Scientist: What surface of the target does this nanobody cover?

Colleague: The target is a NUDIX domain-containing protein from a Chloroflexota bacterium. The binder covers a long, acidic loop, the short helix and strand that follow it, and part of a neighbouring loop.

Scientist: Here is the target sequence: MVIRLPRSGNFTILPAMNAVFYRAAGGIVVRGKEVLVLRKLTKGEWMLPKGKVEDGETLEAAALRETREETGYRNPRVLTNLGTERAEFWLNNRRITRDETYFLMDLMDETRDEFPTHDDAEWDRAIFELHWIPLAEASERLDFEPAREFMRRAAQWLAAHYNHHHGSA

And here is the starting nanobody: QVQLQESGGGLVQAGGSLRLSCAASGSVSSIEITGWYRQAPGKLRELVAAIGRDDRTHYADSVKGRFTISRDNAKNTVYLQMNSLKAEDTAVYYCNALVFSSNTNRSYWGQGTQVTVSS

Predicted starting complex, target first:
Amino acid sequence: MVIRLPRSGNFTILPAMNAVFYRAAGGIVVRGKEVLVLRKLTKGEWMLPKGKVEDGETLEAAALRETREETGYRNPRVLTNLGTERAEFWLNNRRITRDETYFLMDLMDETRDEFPTHDDAEWDRAIFELHWIPLAEASERLDFEPAREFMRRAAQWLAAHYNHHHGSA
Amino acid sequence: QVQLQESGGGLVQAGGSLRLSCAASGSVSSIEITGWYRQAPGKLRELVAAIGRDDRTHYADSVKGRFTISRDNAKNTVYLQMNSLKAEDTAVYYCNALVFSSNTNRSYWGQGTQVTVSS
Repeated sequence: MVIRLPRSGNFTILPAMNAVFYRAAGGIVVRGKEVLVLRKLTKGEWMLPKGKVEDGETLEAAALRETREETGYRNPRVLTNLGTERAEFWLNNRRITRDETYFLMDLMDETRDEFPTHDDAEWDRAIFELHWIPLAEASERLDFEPAREFMRRAAQWLAAHYNHHHGSA
Repeated sequence: QVQLQESGGGLVQAGGSLRLSCAASGSVSSIEITGWYRQAPGKLRELVAAIGRDDRTHYADSVKGRFTISRDNAKNTVYLQMNSLKAEDTAVYYCNALVFSSNTNRSYWGQGTQVTVSS
């Protein structure tokens, strides 16, 4: 997600009074030396699974749910919390503050639902290419800086923990 | 592998109609979503309409009420009926098939067909 304001490029022009706040959570899913990235077909954006945290939902539960919904993999497992980055921007005459949290994940198994299977799925969220790409290439592939930073953190964590931390497939 | 062949594009006067066809061959049973996208010069590609294996449909706001997507399973062909065409509908129209496999979703694109709406 780009952190700059659409019209000004100045993130501190207006105080954050009466700002709309919400939280988003997402997943970086690894398999061996590969990581799962999405390509949205409408604008061709390369991105990670991510969505809004719902009322009463923990950050981890939201990240798992969004990962299942957007990739179809039923059984992601969280390995670690990669942290949270705050974005602030101006939209429709309102100040938006969003916290984005990403979790590093692997798959307990590769069981995957047919896509789309959601009665309530939004088509924009359901129409992705799924790509398993080398972890070393992933940060450069992603179109948004928050996701790139989280991918760099994932790579560092995996290097410290021997890059093959998921069980047998 | 899925191959897609678009047809039906051309020049039409504003207010007119065209029907685009997207014939699929190859591993057609694996197609989960077929969509029509369009790209005008200097613009990003945008979704126009999509139809799922379960016959649910989706339309961009700019075409709702004017365009209809449909499928003929016997012919493995998806259609886009375009009515009340406007100059802003001028674009290359691409068919896309989103295919499930065991480990990935991949899409396949047709070659595109030009639609030009004259005023």

How should I read the results?

Colleague: Every structure and every change in binding is computed, not measured. Numbering runs sequentially along each chain, without an antibody scheme. Each variant is made from the best design so far and compared with it.

Scientist: Take R56S/N105V. The binder's R56, in CDR2, grazes target P116, H118, D119 and W123. Its N105, in CDR3, hydrogen-bonds to target R112, lies against E129 and pairs backbones with L130.

Colleague: That is predicted to be deleterious. The variant cannot be placed reliably on the target. Valine lacks a hydrogen-bonding side chain and serine lacks arginine's reach, so either could be responsible.

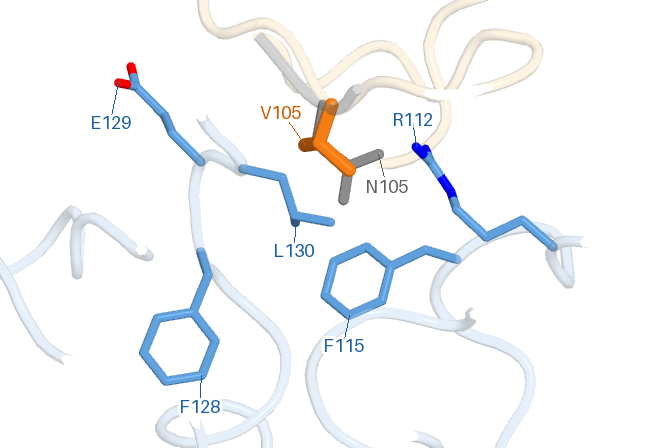
N105V overlaid on the earlier pose near R112, E129 and L130, with the old side chain gray, the new one orange and target residues blue. Dashes in these pictures mark polar contacts in a single prediction; only those that persist from model to model count as bonds in the text.

Scientist: What about N103Q/S107K in CDR3? N103 hydrogen-bonds to target R31 and, through its backbone, W132, while S107 hydrogen-bonds to target E129.

Colleague: The modelled interaction gets weaker, with no dependable pose. Both replacements are longer and might crowd the target's strand, though their effects can't be separated.

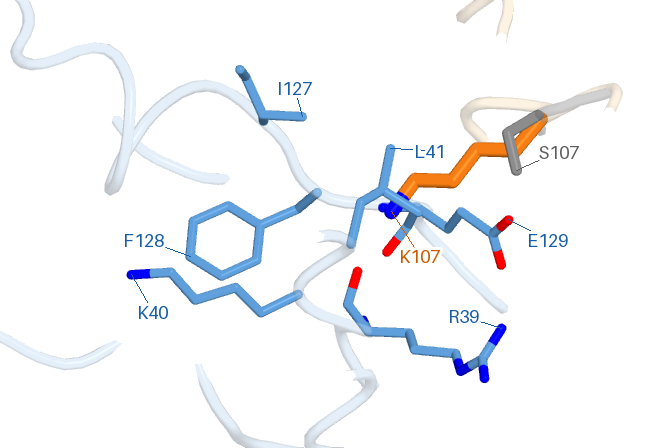
S107K overlaid on the earlier pose near target L41, F128 and E129.

Scientist: And T104S? This CDR3 threonine hydrogen-bonds to the backbone of target L130, and its own backbone bonds to R112.

Colleague: It is predicted to be deleterious, and the binder's placement becomes uncertain. Serine keeps the hydroxyl, so the missing methyl may matter for filling space or shaping the loop.

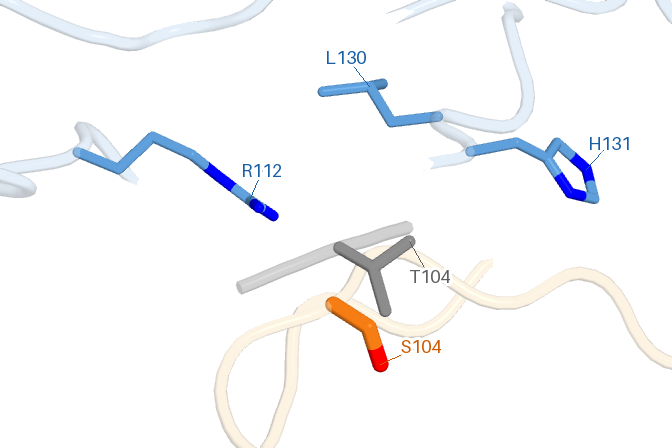
T104S overlaid on the earlier pose near target R112, L130 and H131.

Scientist: Suppose the same threonine, between target R112 and L130, is changed by T104E.

Colleague: The modelled interaction gets stronger, and this becomes the best design so far. Glutamate lies along target L130 and H131 and hydrogen-bonds to the W132 backbone, although binder N103 loses its bond to R31. Reaching further along the strand probably explains the gain.

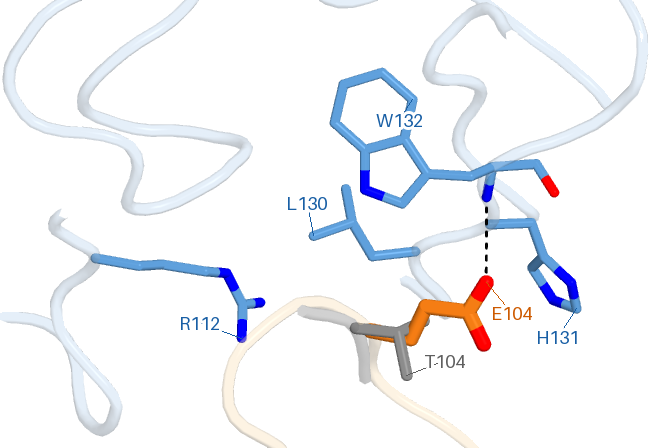
T104E with target R112, L130, H131 and W132.

Scientist: Next is N103P/E104T. The N103 backbone now bonds to target Y73 and W132, and E104 has those strand contacts.

Colleague: That is predicted to be strongly deleterious, leaving no trustworthy pose. It undoes the glutamate gain, and proline, which lacks a backbone NH and restricts the loop's shape, may add to the cost.

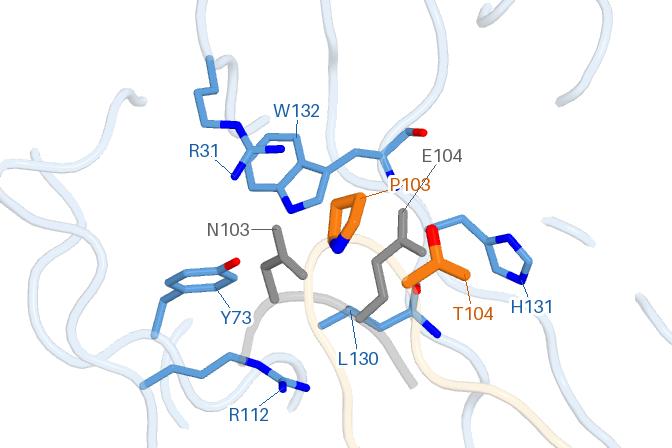
N103P/E104T overlaid on the earlier pose near target Y73, H131 and W132.

Scientist: How does F100W/S107G fare? F100, in CDR3, rests on target E114 and F115, and S107 bonds to E129 through both side chain and backbone.

Colleague: The modelled interaction weakens. Tryptophan adds contact with target T71 and a bond to the D113 backbone, while glycine keeps only the backbone bond to E129. The larger ring may shift the binder, but the contacts don't settle which mutation is costly.

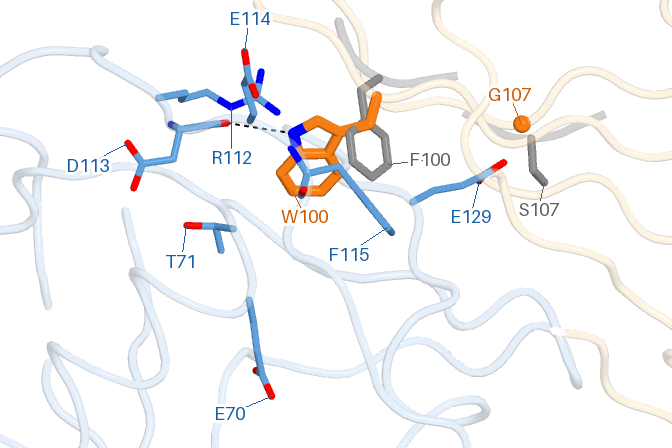
F100W/S107G with target T71, D113, E114, F115 and E129.

Scientist: Consider I33Y/R106S. I33, in CDR1, sits against target F115 and W123. R106, in CDR3, leans on target H131 and hydrogen-bonds to it.

Colleague: The modelled interaction gets much weaker, and no convincing pose emerges. Tyrosine may be too bulky beside those aromatic rings, or serine too short to cover H131.

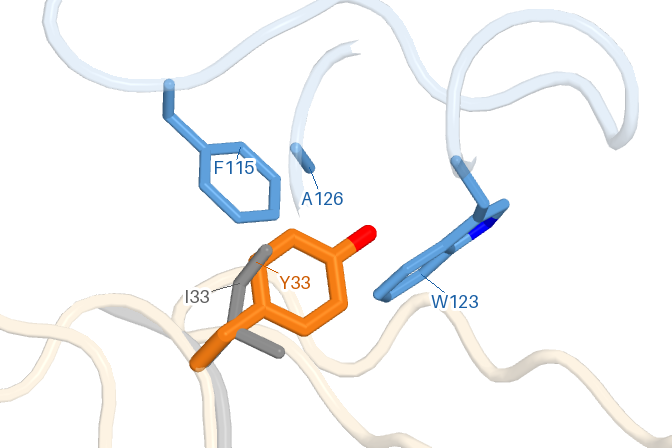
I33Y overlaid on the earlier pose near target F115, W123 and A126.

Scientist: What of L98K/E104Q? L98, in CDR3, only brushes target A126 and F128, while E104 runs along L130 to W132.

Colleague: The pair is predicted to be strongly deleterious, and its position on the target is unresolved. Lysine brings a charge near hydrophobic residues, and glutamine removes one beside the strand. Either could hurt.

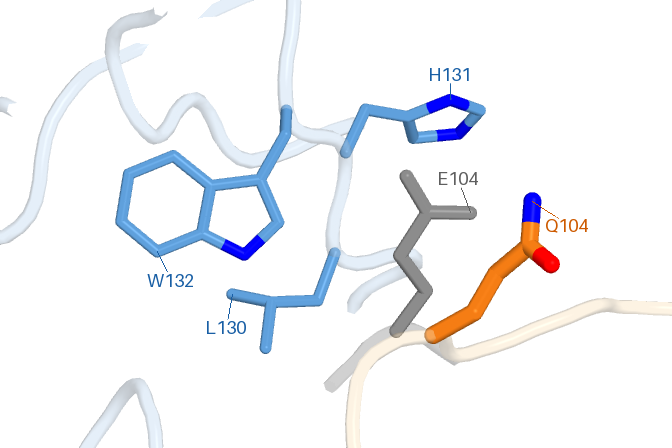
E104Q overlaid on the earlier pose near target L130, H131 and W132.

Scientist: Then G52S/S101T. G52, in CDR2, just reaches target W123, and the backbone of S101, in CDR3, bonds to target R112.

Colleague: This is predicted to be beneficial, and both mutations carry forward. Serine skims target T117 and W123, and threonine only grazes R112, so the contacts don't explain the gain.

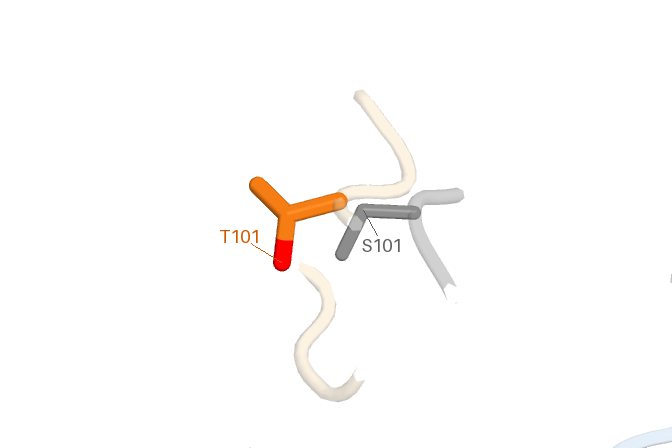
S101T, with no target residue close enough to be drawn.

Scientist: What happens with A50W? That CDR2 alanine touches target W123.

Colleague: The modelled interaction becomes far weaker. Tryptophan still meets W123, but binder E104 loses its packing against target H131. A large ring here may nudge CDR3 out of place.

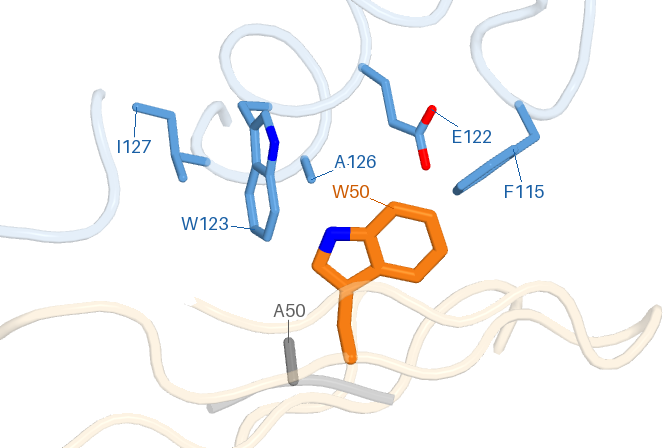
A50W with target F115, W123, A126 and I127.

Scientist: And H58K, also in CDR2? The histidine hydrogen-bonds to target D120 and lies against W123.

Colleague: It is predicted to be beneficial and joins the best design so far. Lysine keeps the W123 contact and forms a salt bridge with target D124, while binder R56 gains a bond to the H118 backbone. A long, positive side chain seems to suit an aromatic ring bordered by acids.

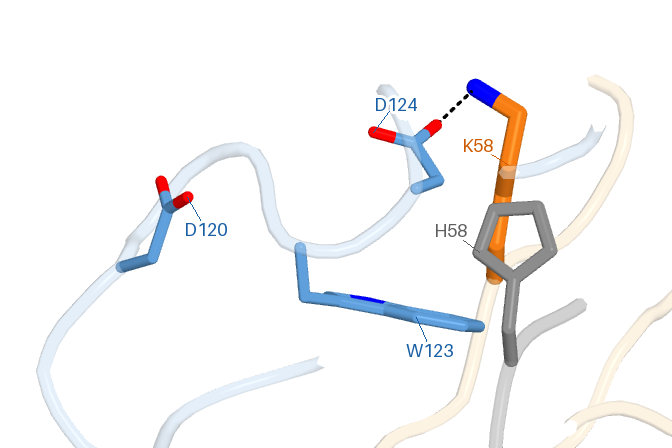
H58K with target D120, W123 and D124.

Scientist: How about N105T/S107G? N105 bonds to target R112 and the F128 backbone and pairs with L130. S107 still bonds to E129.

Colleague: The modelled interaction strengthens, so both are kept. Threonine retains the R112 bond and L130 pairing, glycine retains the backbone bond to E129, and binder R56 gains a salt bridge with target D120. Smaller residues may let the binder settle better. Glycine also appeared in the weaker F100W variant, so it earns no separate credit.

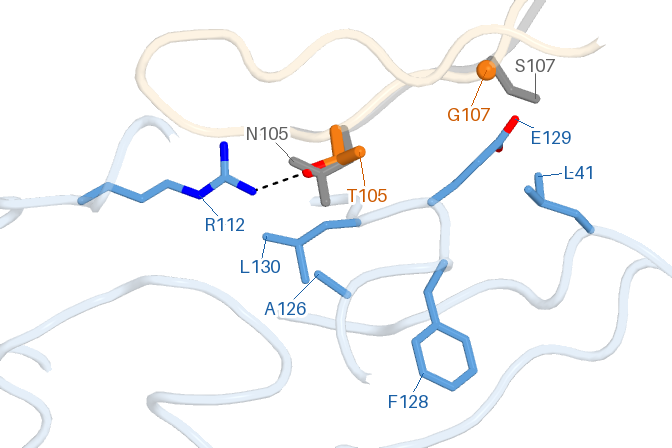
N105T/S107G with target R112, F128, E129 and L130.

Scientist: Take I33G. The isoleucine now contacts target W123 and I127.

Colleague: That is predicted to be deleterious. Glycine scarcely reaches target F115. Binder E32 and R53 gain salt bridges, but R56 loses its bridge to target D120 and its W123 contact. Removing the hydrophobic side chain probably lets the interface slip.

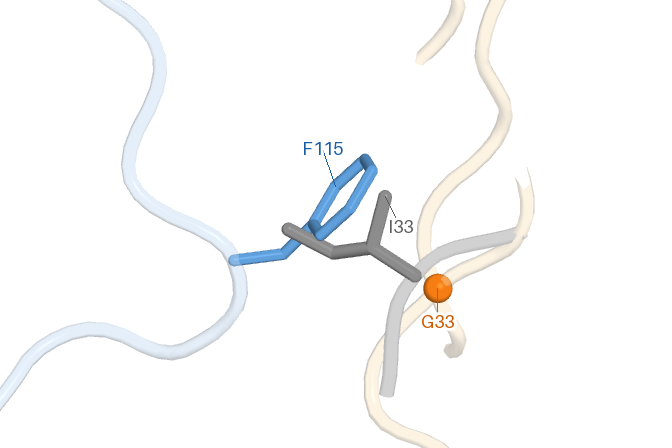
I33G near target F115, with the earlier binder overlaid on the new pose.

Scientist: And its CDR1 neighbour, with E32F? The glutamate rests against target F115.

Colleague: That is predicted to be neutral, so glutamate stays. Phenylalanine touches target E114 and F115, but binder E104 loses its bond to the W132 backbone. Gains and losses across the interface appear to cancel.

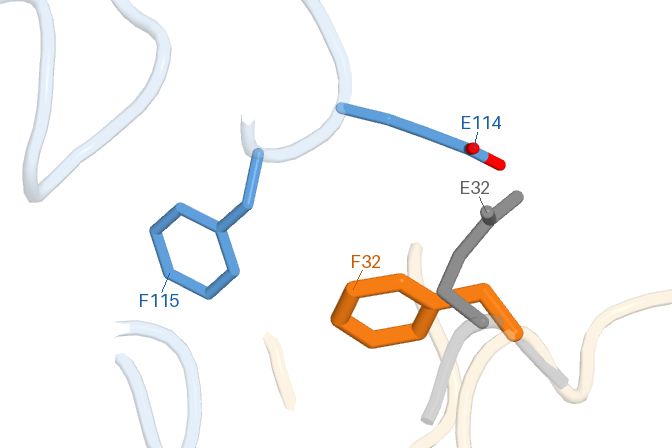
E32F with target E114 and F115.

Scientist: What about R56S/F100W? R56 lies against target F115 and W123, bonds to the H118 backbone and forms a salt bridge with D120. F100 touches target R112, E114 and P116.

Colleague: The modelled interaction gets much weaker. Serine makes no lasting contact, though tryptophan spreads across target R112 to F115. Losing arginine's contacts is a plausible cause, but both mutations appeared in weaker variants before, and neither is tested alone.

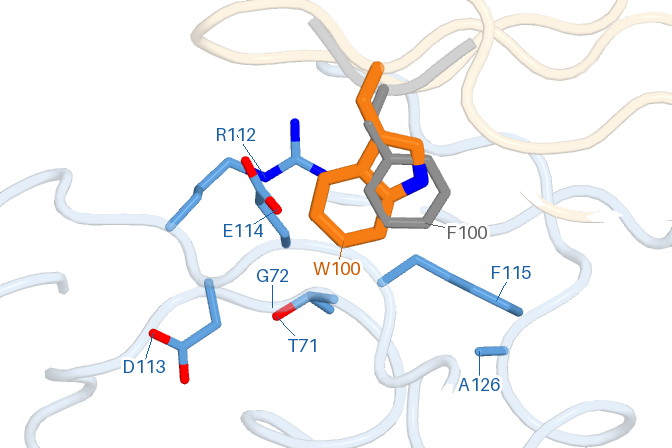
F100W with target R112, D113, E114 and F115.

Scientist: Which design is best overall?

Colleague: The one carrying G52S/H58K/S101T/T104E/N105T/S107G. It is predicted to bind far better than the start, with a confidently modelled interface. Its sequence is: QVQLQESGGGLVQAGGSLRLSCAASGSVSSIEITGWYRQAPGKLRELVAAISRDDRTKYADSVKGRFTISRDNAKNTVYLQMNSLKAEDTAVYYCNALVFTSNETRGYWGQGTQVTVSS

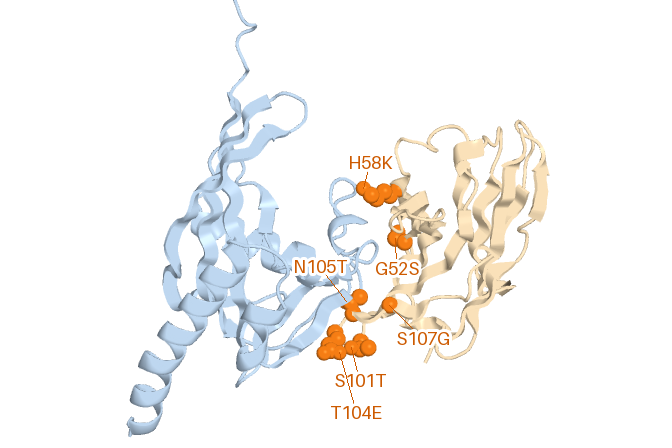
The final complex, with the target pale blue, the binder pale orange and the side chains changed from the start as orange spheres.

Scientist: So what does this target want from a binder?

Colleague: The predictions favor a CDR3 that runs along the target's E129 to W132 strand, held by backbone hydrogen bonds. Glutamate at binder position 104 reaches H131 and W132, and a small polar residue at 105 bonds to target R112.

Around target W123, they favor a medium hydrophobic side chain at binder position 33, a small one at 50, and long positive ones at 56 and 58 to meet target D120 and D124. Binder F100 covers the target's loop, while Y37, L98 and W109 meet target L41. Position 32 accepts glutamate or phenylalanine.

They argue against tryptophan at binder position 50, glycine at 33 and serine at 104. Serine at 56, tryptophan at 100, proline at 103 and lysine at 98 or 107 also look risky, though those appear only in paired mutations.